# Side-chain recognition between an antibody Fv and a GIY-YIG domain

The target, a bacterial GIY-YIG domain-containing protein: MNDKGYFVYILLCADGTFYTGTSNDVDKRVKTHNSGKGAKYTKTRRPVKLLYTEKLTDKSAALKREIEIKKLSRMKKEKLLDMNGINWR

The starting antibody Fv: VH: QVQLQESGPGLVKPSETLSLTCTVSGGLDSSYFLLWTWIRQSPGKGLEWIGHITGQGRTAYNPSLKSRLTISIDTSKTQFSLKLSSVTAADTAIYYCVRMNYSSDVSIWGQGTMVTVSS VL: DIQMTQSPSSLSASVGDRVTITCQASQDIYRDLNWYQQKPGKAPKLLIYDASRLQTGVPSRFSGSGSGTDFTFTISSLQPEDIATYFCQHFDLTSNAFGGGTKVEIK

In silico complex, binder last:
Amino acid sequence: MNDKGYFVYILLCADGTFYTGTSNDVDKRVKTHNSGKGAKYTKTRRPVKLLYTEKLTDKSAALKREIEIKKLSRMKKEKLLDMNGINWR
Amino acid sequence: QVQLQESGPGLVKPSETLSLTCTVSGGLDSSYFLLWTWIRQSPGKGLEWIGHITGQGRTAYNPSLKSRLTISIDTSKTQFSLKLSSVTAADTAIYYCVRMNYSSDVSIWGQGTMVTVSS
Amino acid sequence: DIQMTQSPSSLSASVGDRVTITCQASQDIYRDLNWYQQKPGKAPKLLIYDASRLQTGVPSRFSGSGSGTDFTFTISSLQPEDIATYFCQHFDLTSNAFGGGTKVEIK
């Protein structure tokens, strides 16, 4: 098992919506999403594009961070991406 | 339970540096969405945002104050601070430290401390 | 650079009256708008967040509505303890803006 750490990520879905998740290997997880074997939400909104990753110290921190990002409005997520120099448009 | 308390001198001479510290009881949360914030309130201007710092040291400053302003955080002491240089009478205000949460919009306010700039 | 314009600057009403305060943002802020109450000598207290969501412990006579640029705060039946100044606020990771405040008094 390739365990690269504890990450939170944001995807841009084909319908323009954002998807937030956690993974121990984000590159592999994005491929799984695009294969249609990822999540129910992303299966019908392929292709997905990786926008944002963040490495956390442990699984609990990554899950807490995922919850925090999921609470953000669309505008607040856009601002988070802009602050990190990420072109989501 | 998290509580914030401002401390520092209540009187500062013109042209000097205003220095305030906020002590946070209950610890500094590692969340990146907590904004450790300074806000002031004067009789003529109402509430004015000064700036904030995150636990990771990322700052944002009010453009009108940016050239005179430093906000810093010391996580080992659970404190964050304000330095505003070259003060004038226009800087006389009640200064609040505030924990703002970008993801939940909950805020926790200190009691405020009066700072007078006078000869 | 987002500016908040709040009106009226003051108002006077009777106990039991409906009170309405408005805020206008200089650009679209979706629903990212908070309302605060401040009593003399005290720090501001958050009442409403996300334009319309009531903070825990806040009486149901307080409400908020709106999205985009136009927002409304309402006290459905003014009580004596509601004498205060009320402020709207928008903040994000790089900025924070307050309305000018509305002083509410009882006749």

The site was largely helical, combining the hydrophobic Ile69, Leu72, Leu80 and Met83 with the charged Glu54, Arg65, Glu68, Lys76 and Lys79. Antibody residues are marked VH or VL, and unmarked residues belong to the target. Numbering is sequential along each chain.

Every structure and every gain, loss or neutral effect described here was computed, not measured. Each variant was built on the best design so far, the current lead, and compared with it.

## 1. VH Phe33Leu

VH Phe33, in CDR-H1, lay against Arg65, Glu68, Ile69, Leu72 and Leu80. Its replacement by leucine was predicted to be damaging, and no reliable pose emerged. In this setting, the smaller side chain may have covered too little of that broad patch.

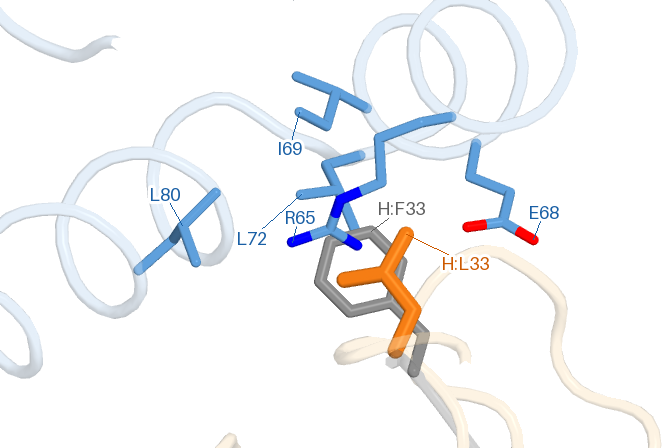
VH Phe33Leu beside Arg65, Glu68, Ile69, Leu72 and Leu80, with the old side chain gray, the new one orange and target residues blue. These views use one predicted model apiece and draw its polar contacts as dashes; only those that persist from model to model count as bonds in the text.

## 2. VH Ser31Arg, VL Ile29Thr and VL Asp92Tyr

VH Ser31 hydrogen-bonded to Glu68, VL Ile29 grazed Met75, and VL Asp92 rested against Lys79. With all three substituted, the modelled interaction became much weaker. The antibody could not be placed with confidence, and the loss could not be assigned to any one substitution.

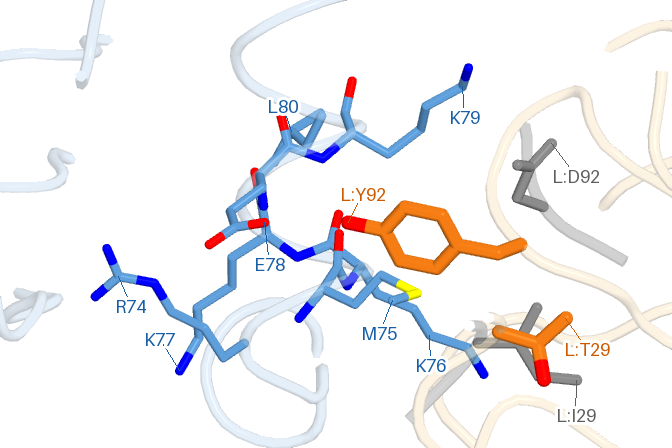
VL Asp92Tyr and VL Ile29Thr near Met75 and Lys79, overlaid on the earlier pose.

## 3. VH Ser31Leu

Here VH Ser31, the hydrogen-bond partner of Glu68, was changed alone. The variant underperformed in silico and had no dependable pose. Leucine probably suited this polar spot poorly, since it adds bulk and offers a carboxylate no hydrogen bond.

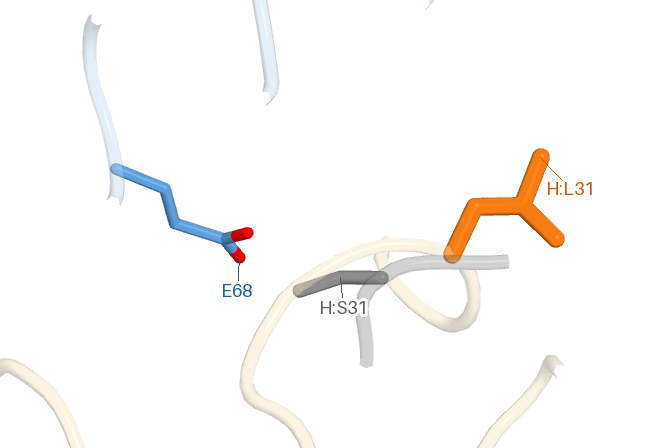
VH Ser31Leu beside Glu68.

## 4. VH Tyr32Phe, VH Ser103Lys and VL Asp92Gly

VH Tyr32 contacted Glu54 and Arg65, VH Ser103 in CDR-H3 touched Glu68, and VL Asp92 met Lys79. The combination was expected to hurt binding. With the pose uncertain, the effects of removing a hydroxyl, adding a positive charge and deleting an acidic side chain could not be separated.

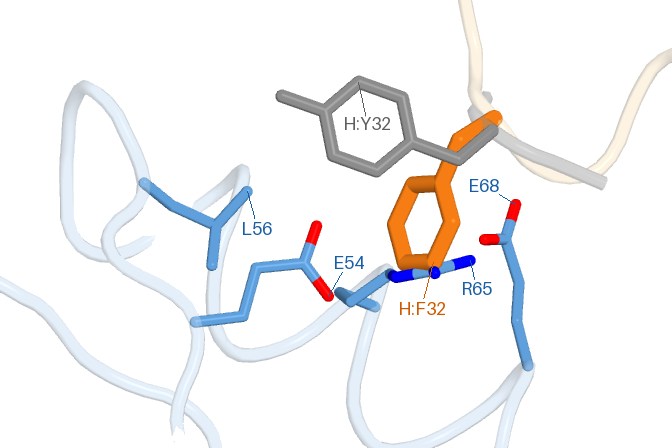
VH Tyr32Phe near Glu54, Arg65 and Glu68, overlaid on the earlier pose.

## 5. VH Tyr32Ile

The ring of VH Tyr32 lay against the charged Glu54 and Arg65. Isoleucine was predicted to be highly advantageous, and this variant became the current lead.

The pose shifted, and VH Ile32 settled against Tyr52, Leu80 and Asn84. VH Ser31 gained a hydrogen bond to Glu54, while VH Phe33 left Glu68 and Leu72 and reached Tyr52. A compact, branched hydrocarbon apparently fitted this less charged surface well. The benefit seemingly outweighed both the loss of VL Tyr30's contact with Met75 and the approach of VH Asp29 to the like-charged Glu54.

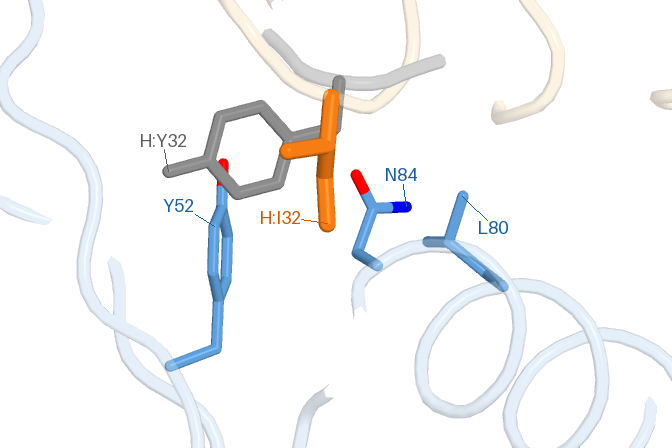
VH Tyr32Ile with Tyr52, Leu80 and Asn84, the old binder overlaid on the new pose.

## 6. VL Leu93Gln

VL Leu93, in CDR-L3, nestled against Lys79, Leu80 and Met83. Glutamine made the modelled interaction far weaker and left the pose unresolved. Leu80, Met83 and the hydrocarbon stem of Lys79 form a greasy surface, where an amide would probably shed water without finding compensating hydrogen bonds.

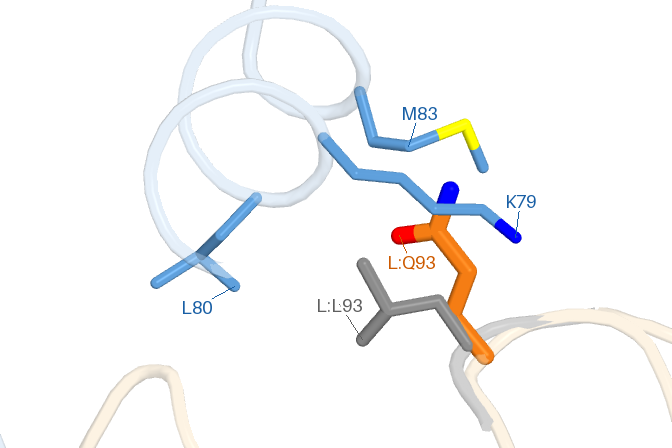
VL Leu93Gln near Lys79, Leu80 and Met83, overlaid on the earlier pose.

## 7. VH Ile32Val

VH Ile32 sat against Tyr52, Leu80 and Asn84. Valine, one carbon smaller, underperformed in silico. It only brushed Tyr52, Glu54 and Leu80. VH Phe33 returned to Glu68 and Leu72, and VH Ser31 lost its bond to Glu54. The extra reach of isoleucine seemed necessary to hold the loop in its new position.

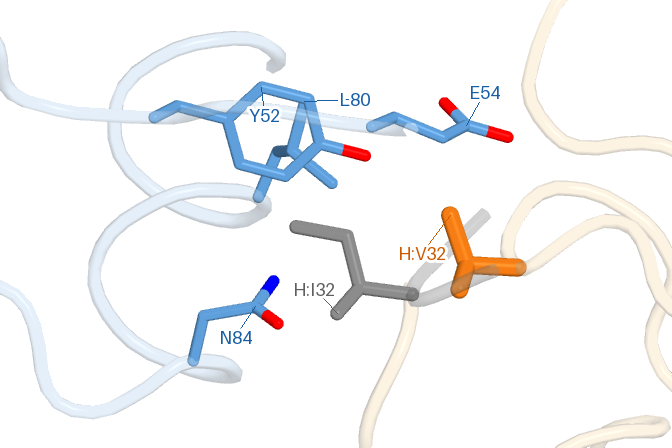
VH Ile32Val with Tyr52, Glu54, Leu80 and Asn84.

## 8. VH Phe33Leu

In the current lead, VH Phe33 touched Tyr52, Arg65, Ile69 and Leu80. Leucine was expected to help binding this time, and it was carried forward.

VH Leu33 kept Arg65 and Leu80. Around it, VH Asp29 formed a salt bridge with Arg65, and the backbone of VH Ile32 hydrogen-bonded to Tyr52. At Glu68, VH Asn101 gained a hydrogen bond, while VH Ser103 lost one and VH Ser104 lost contact. Removing the ring may have let the shifted loop settle closer. The contrast with variant 1 showed that a substitution's value can depend on its neighbour.

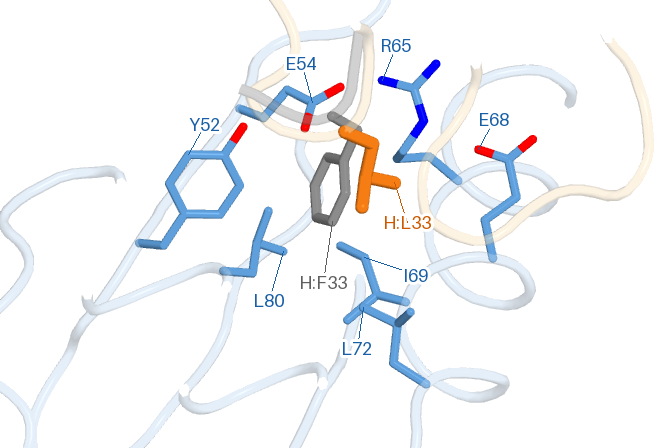
VH Phe33Leu among Tyr52, Arg65, Glu68, Ile69 and Leu80.

## 9. VH Ser103Ala, VL Leu93Pro and VL Thr94Ser

VH Ser103 touched Glu68, VL Leu93 covered Lys79, Leu80 and Met83, and VL Thr94 skimmed Lys79 and Met83. Together, the substitutions were predicted to be damaging. VH Ala103 contacted Glu68 and Leu72, but VL Pro93 kept only Met83 and VL Ser94 made no lasting contact. Thinner packing by CDR-L3 was a plausible cause, though not an isolated one.

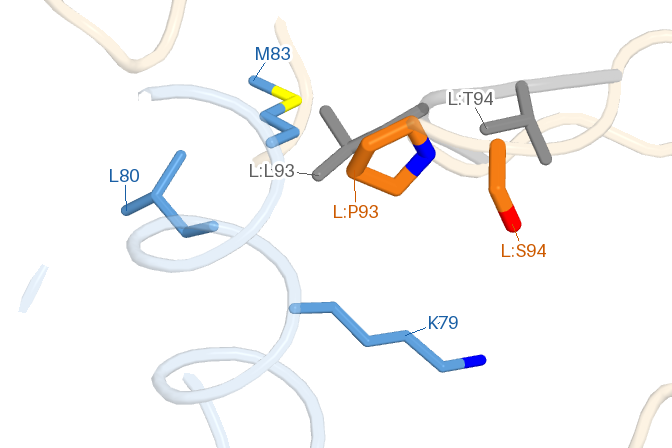
VL Leu93Pro and VL Thr94Ser with Lys79, Leu80 and Met83.

## 10. VH Ser31Ala

VH Ser31 now hydrogen-bonded to both Glu54 and Arg65. The modelled interaction weakened with alanine, which made only glancing contact with those residues and Tyr52. Because alanine is serine without its hydroxyl, the result suggested that smallness alone was insufficient and that the hydrogen bonds mattered.

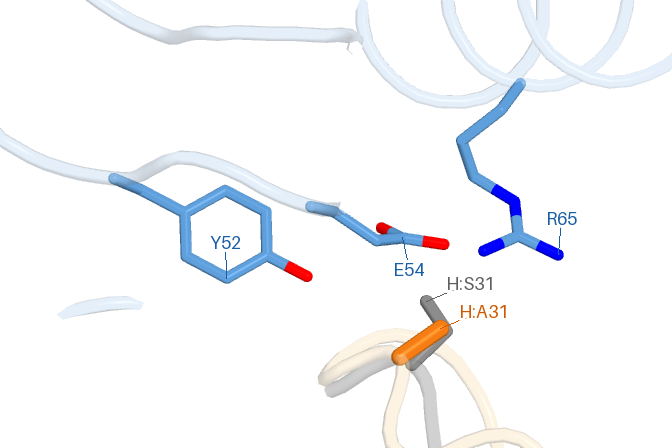
VH Ser31Ala with Tyr52, Glu54 and Arg65.

## 11. VH Arg58Lys, VH Ser104Thr and VL Leu93Val

VH Arg58, in CDR-H2, lay on Met83 and hydrogen-bonded to its backbone. VH Ser104 had no steady partner, and VL Leu93 covered Lys79, Leu80 and Met83. The variant outperformed the current lead in silico and replaced it, with all three substitutions retained.

VH Lys58 lay along Met83 and Asn84, VH Thr104 reached Glu68, and VL Val93 preserved the contacts of leucine. VH Leu33 also gained Glu68 and Ile69. Closer packing around Glu68 may have contributed, but no single substitution could be credited.

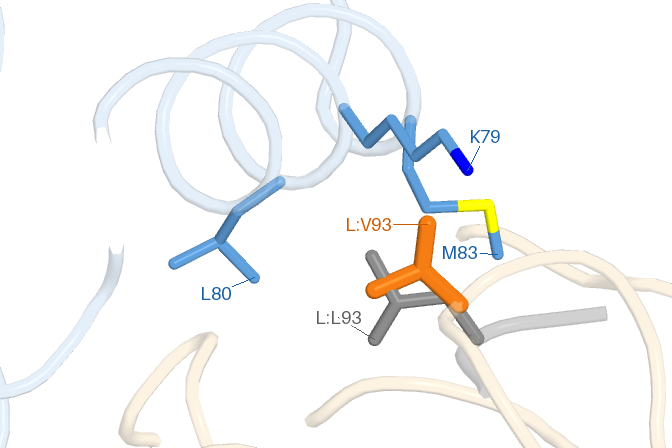
VL Leu93Val with Lys79, Leu80 and Met83.

## 12. VH Ser31Asp

The hydroxyl of VH Ser31 bridged Glu54 and Arg65. Aspartate was predicted to be severely damaging. It formed a salt bridge with Arg65 but sat close to Glu54 and Glu68, and VH Asp29 lost its own bridge to Arg65. The new charge thus appeared to invite repulsion while merely replacing an existing ion pair.

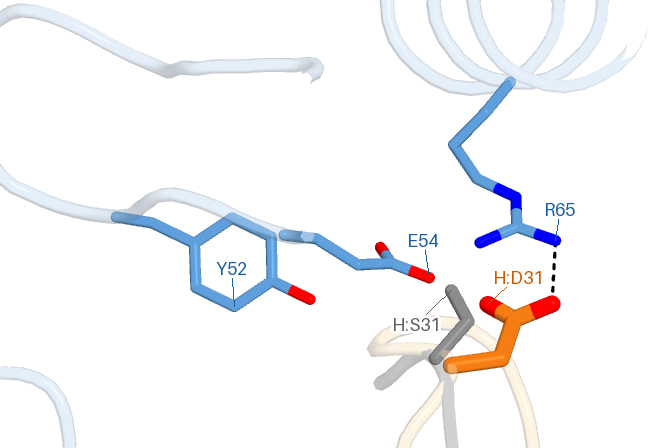
VH Ser31Asp with Tyr52, Glu54 and Arg65.

## 13. VH Lys58Arg

VH Lys58 rested on Met83 and Asn84. Restoring arginine was predicted to be tolerated, with no clear change, so lysine stayed. Arginine contacted only Asn84. Either long, basic residue seemed to serve, which suggested that the gain in variant 11 came mainly from one or both of its other substitutions.

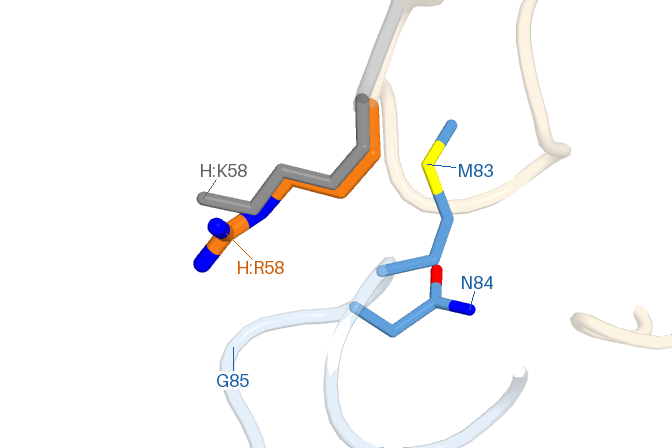
VH Lys58Arg with Met83 and Asn84.

## 14. VH Ser103Ala

VH Ser103 touched Glu68 and Leu72 and hydrogen-bonded to the Glu68 backbone. Alanine left the modelled interaction about the same and was not adopted. It kept both packing contacts without the hydrogen bond, so this hydroxyl appeared dispensable. That also pointed toward the VL substitutions as the source of the loss in variant 9.

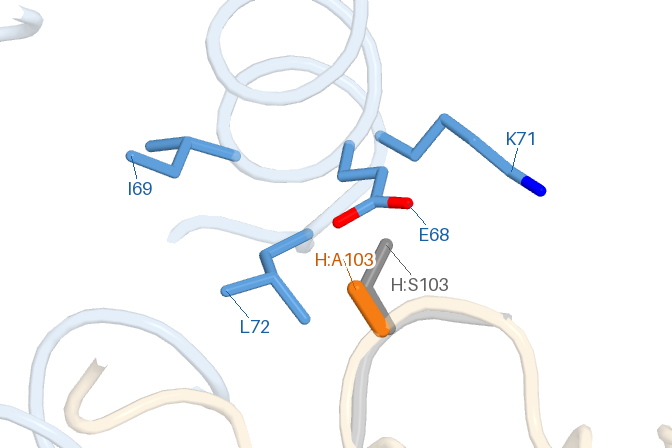
VH Ser103Ala with Glu68 and Leu72.

## 15. VH Ile32Ser, VH Tyr102Arg and VL Asp32His

VH Ile32 contacted Tyr52, Leu80 and Asn84. VH Tyr102 lay against Leu72, Lys76 and Leu80 and hydrogen-bonded to the Lys76 backbone, while VL Asp32 formed a salt bridge with Lys76. Substituting all three was expected to hurt binding badly, and no trustworthy pose was found. Hydrophobic packing and an ion pair were removed together, and a positive charge was introduced near Lys76. Any of these could have contributed.

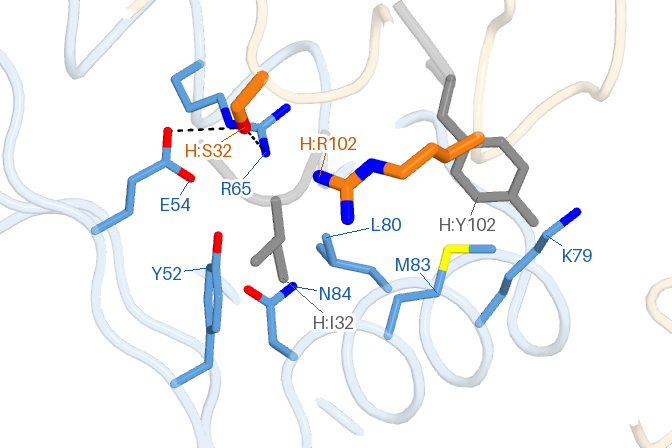
VH Tyr102Arg and VH Ile32Ser with Tyr52, Leu80, Met83 and Asn84.

## 16. VH Asn101His

VH Asn101 made only marginal contact with Glu68. Histidine performed about equally in silico, and the current lead stood. The ring touched Glu68 and hydrogen-bonded to it, but VH Leu33 lost contact with that residue, perhaps cancelling the benefit.

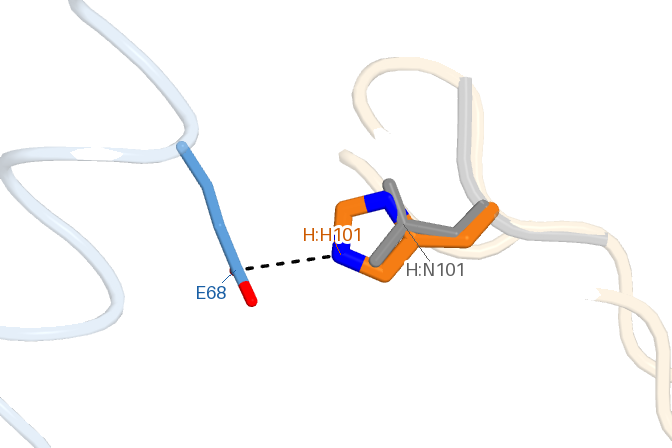
VH Asn101His beside Glu68.

## 17. VH Leu34Tyr

VH Leu34 had no persistent contact with the target. Tyrosine was predicted to be neutral and was not kept. It merely grazed Arg65, so the position probably lay too far from the target for added bulk to matter.

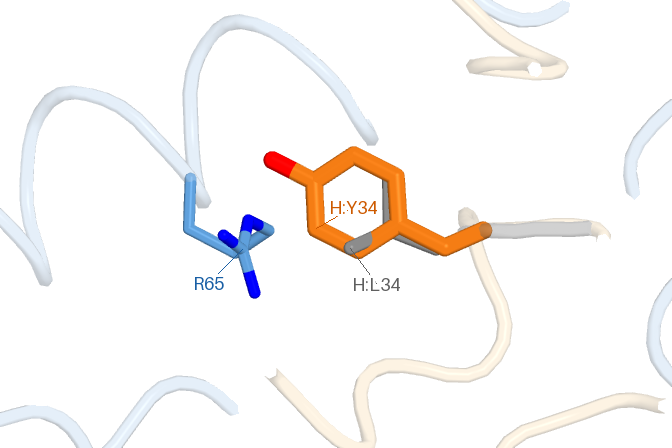
VH Leu34Tyr beside Arg65.

## The best design and what the target favored

Variant 11 was the best design overall. It carried VH Tyr32Ile, VH Phe33Leu, VH Arg58Lys, VH Ser104Thr and VL Leu93Val, and it far outperformed the starting Fv in silico, with a confidently modelled interface.

Its sequence: VH: QVQLQESGPGLVKPSETLSLTCTVSGGLDSSILLLWTWIRQSPGKGLEWIGHITGQGKTAYNPSLKSRLTISIDTSKTQFSLKLSSVTAADTAIYYCVRMNYSTDVSIWGQGTMVTVSS VL: DIQMTQSPSSLSASVGDRVTITCQASQDIYRDLNWYQQKPGKAPKLLIYDASRLQTGVPSRFSGSGSGTDFTFTISSLQPEDIATYFCQHFDVTSNAFGGGTKVEIK

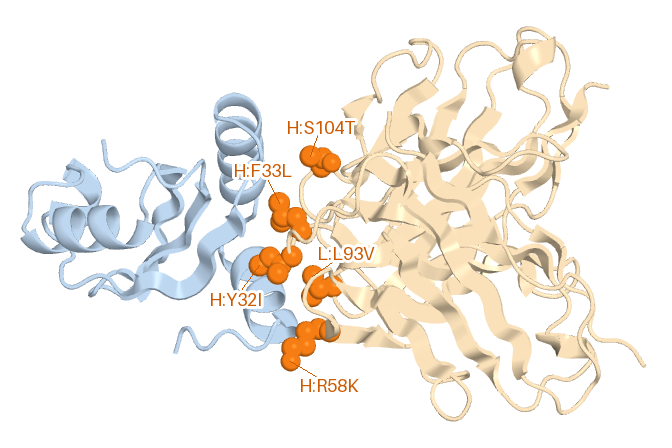
The final complex, with the target pale blue, the binder pale orange and side chains that differ from the start as orange spheres.

The predictions favored hydrophobic packing around Leu80. Isoleucine did best at VH 32, reaching Tyr52 and Asn84 as well, and leucine was preferred at VH 33 once that isoleucine was present. VL 93 suited valine or leucine against Lys79, Leu80 and Met83. VH Tyr102 covered Leu72, Lys76 and Leu80, although it was never tested alone.

Among the charged residues, the predictions favored a small, neutral hydroxyl at VH 31, between Glu54 and Arg65. The best model also paired VH Asp29 with Arg65, VL Asp32 with Lys76 and VL Asp92 with Lys79, and placed VH Thr104 against Glu68, but their individual contributions were not established. VH 34, 58, 101 and 103 tolerated the alternatives tried singly.

The changes predicted to be worth avoiding were a hydrocarbon or acidic side chain at VH 31, shortening VH Ile32, and a polar amide at VL 93.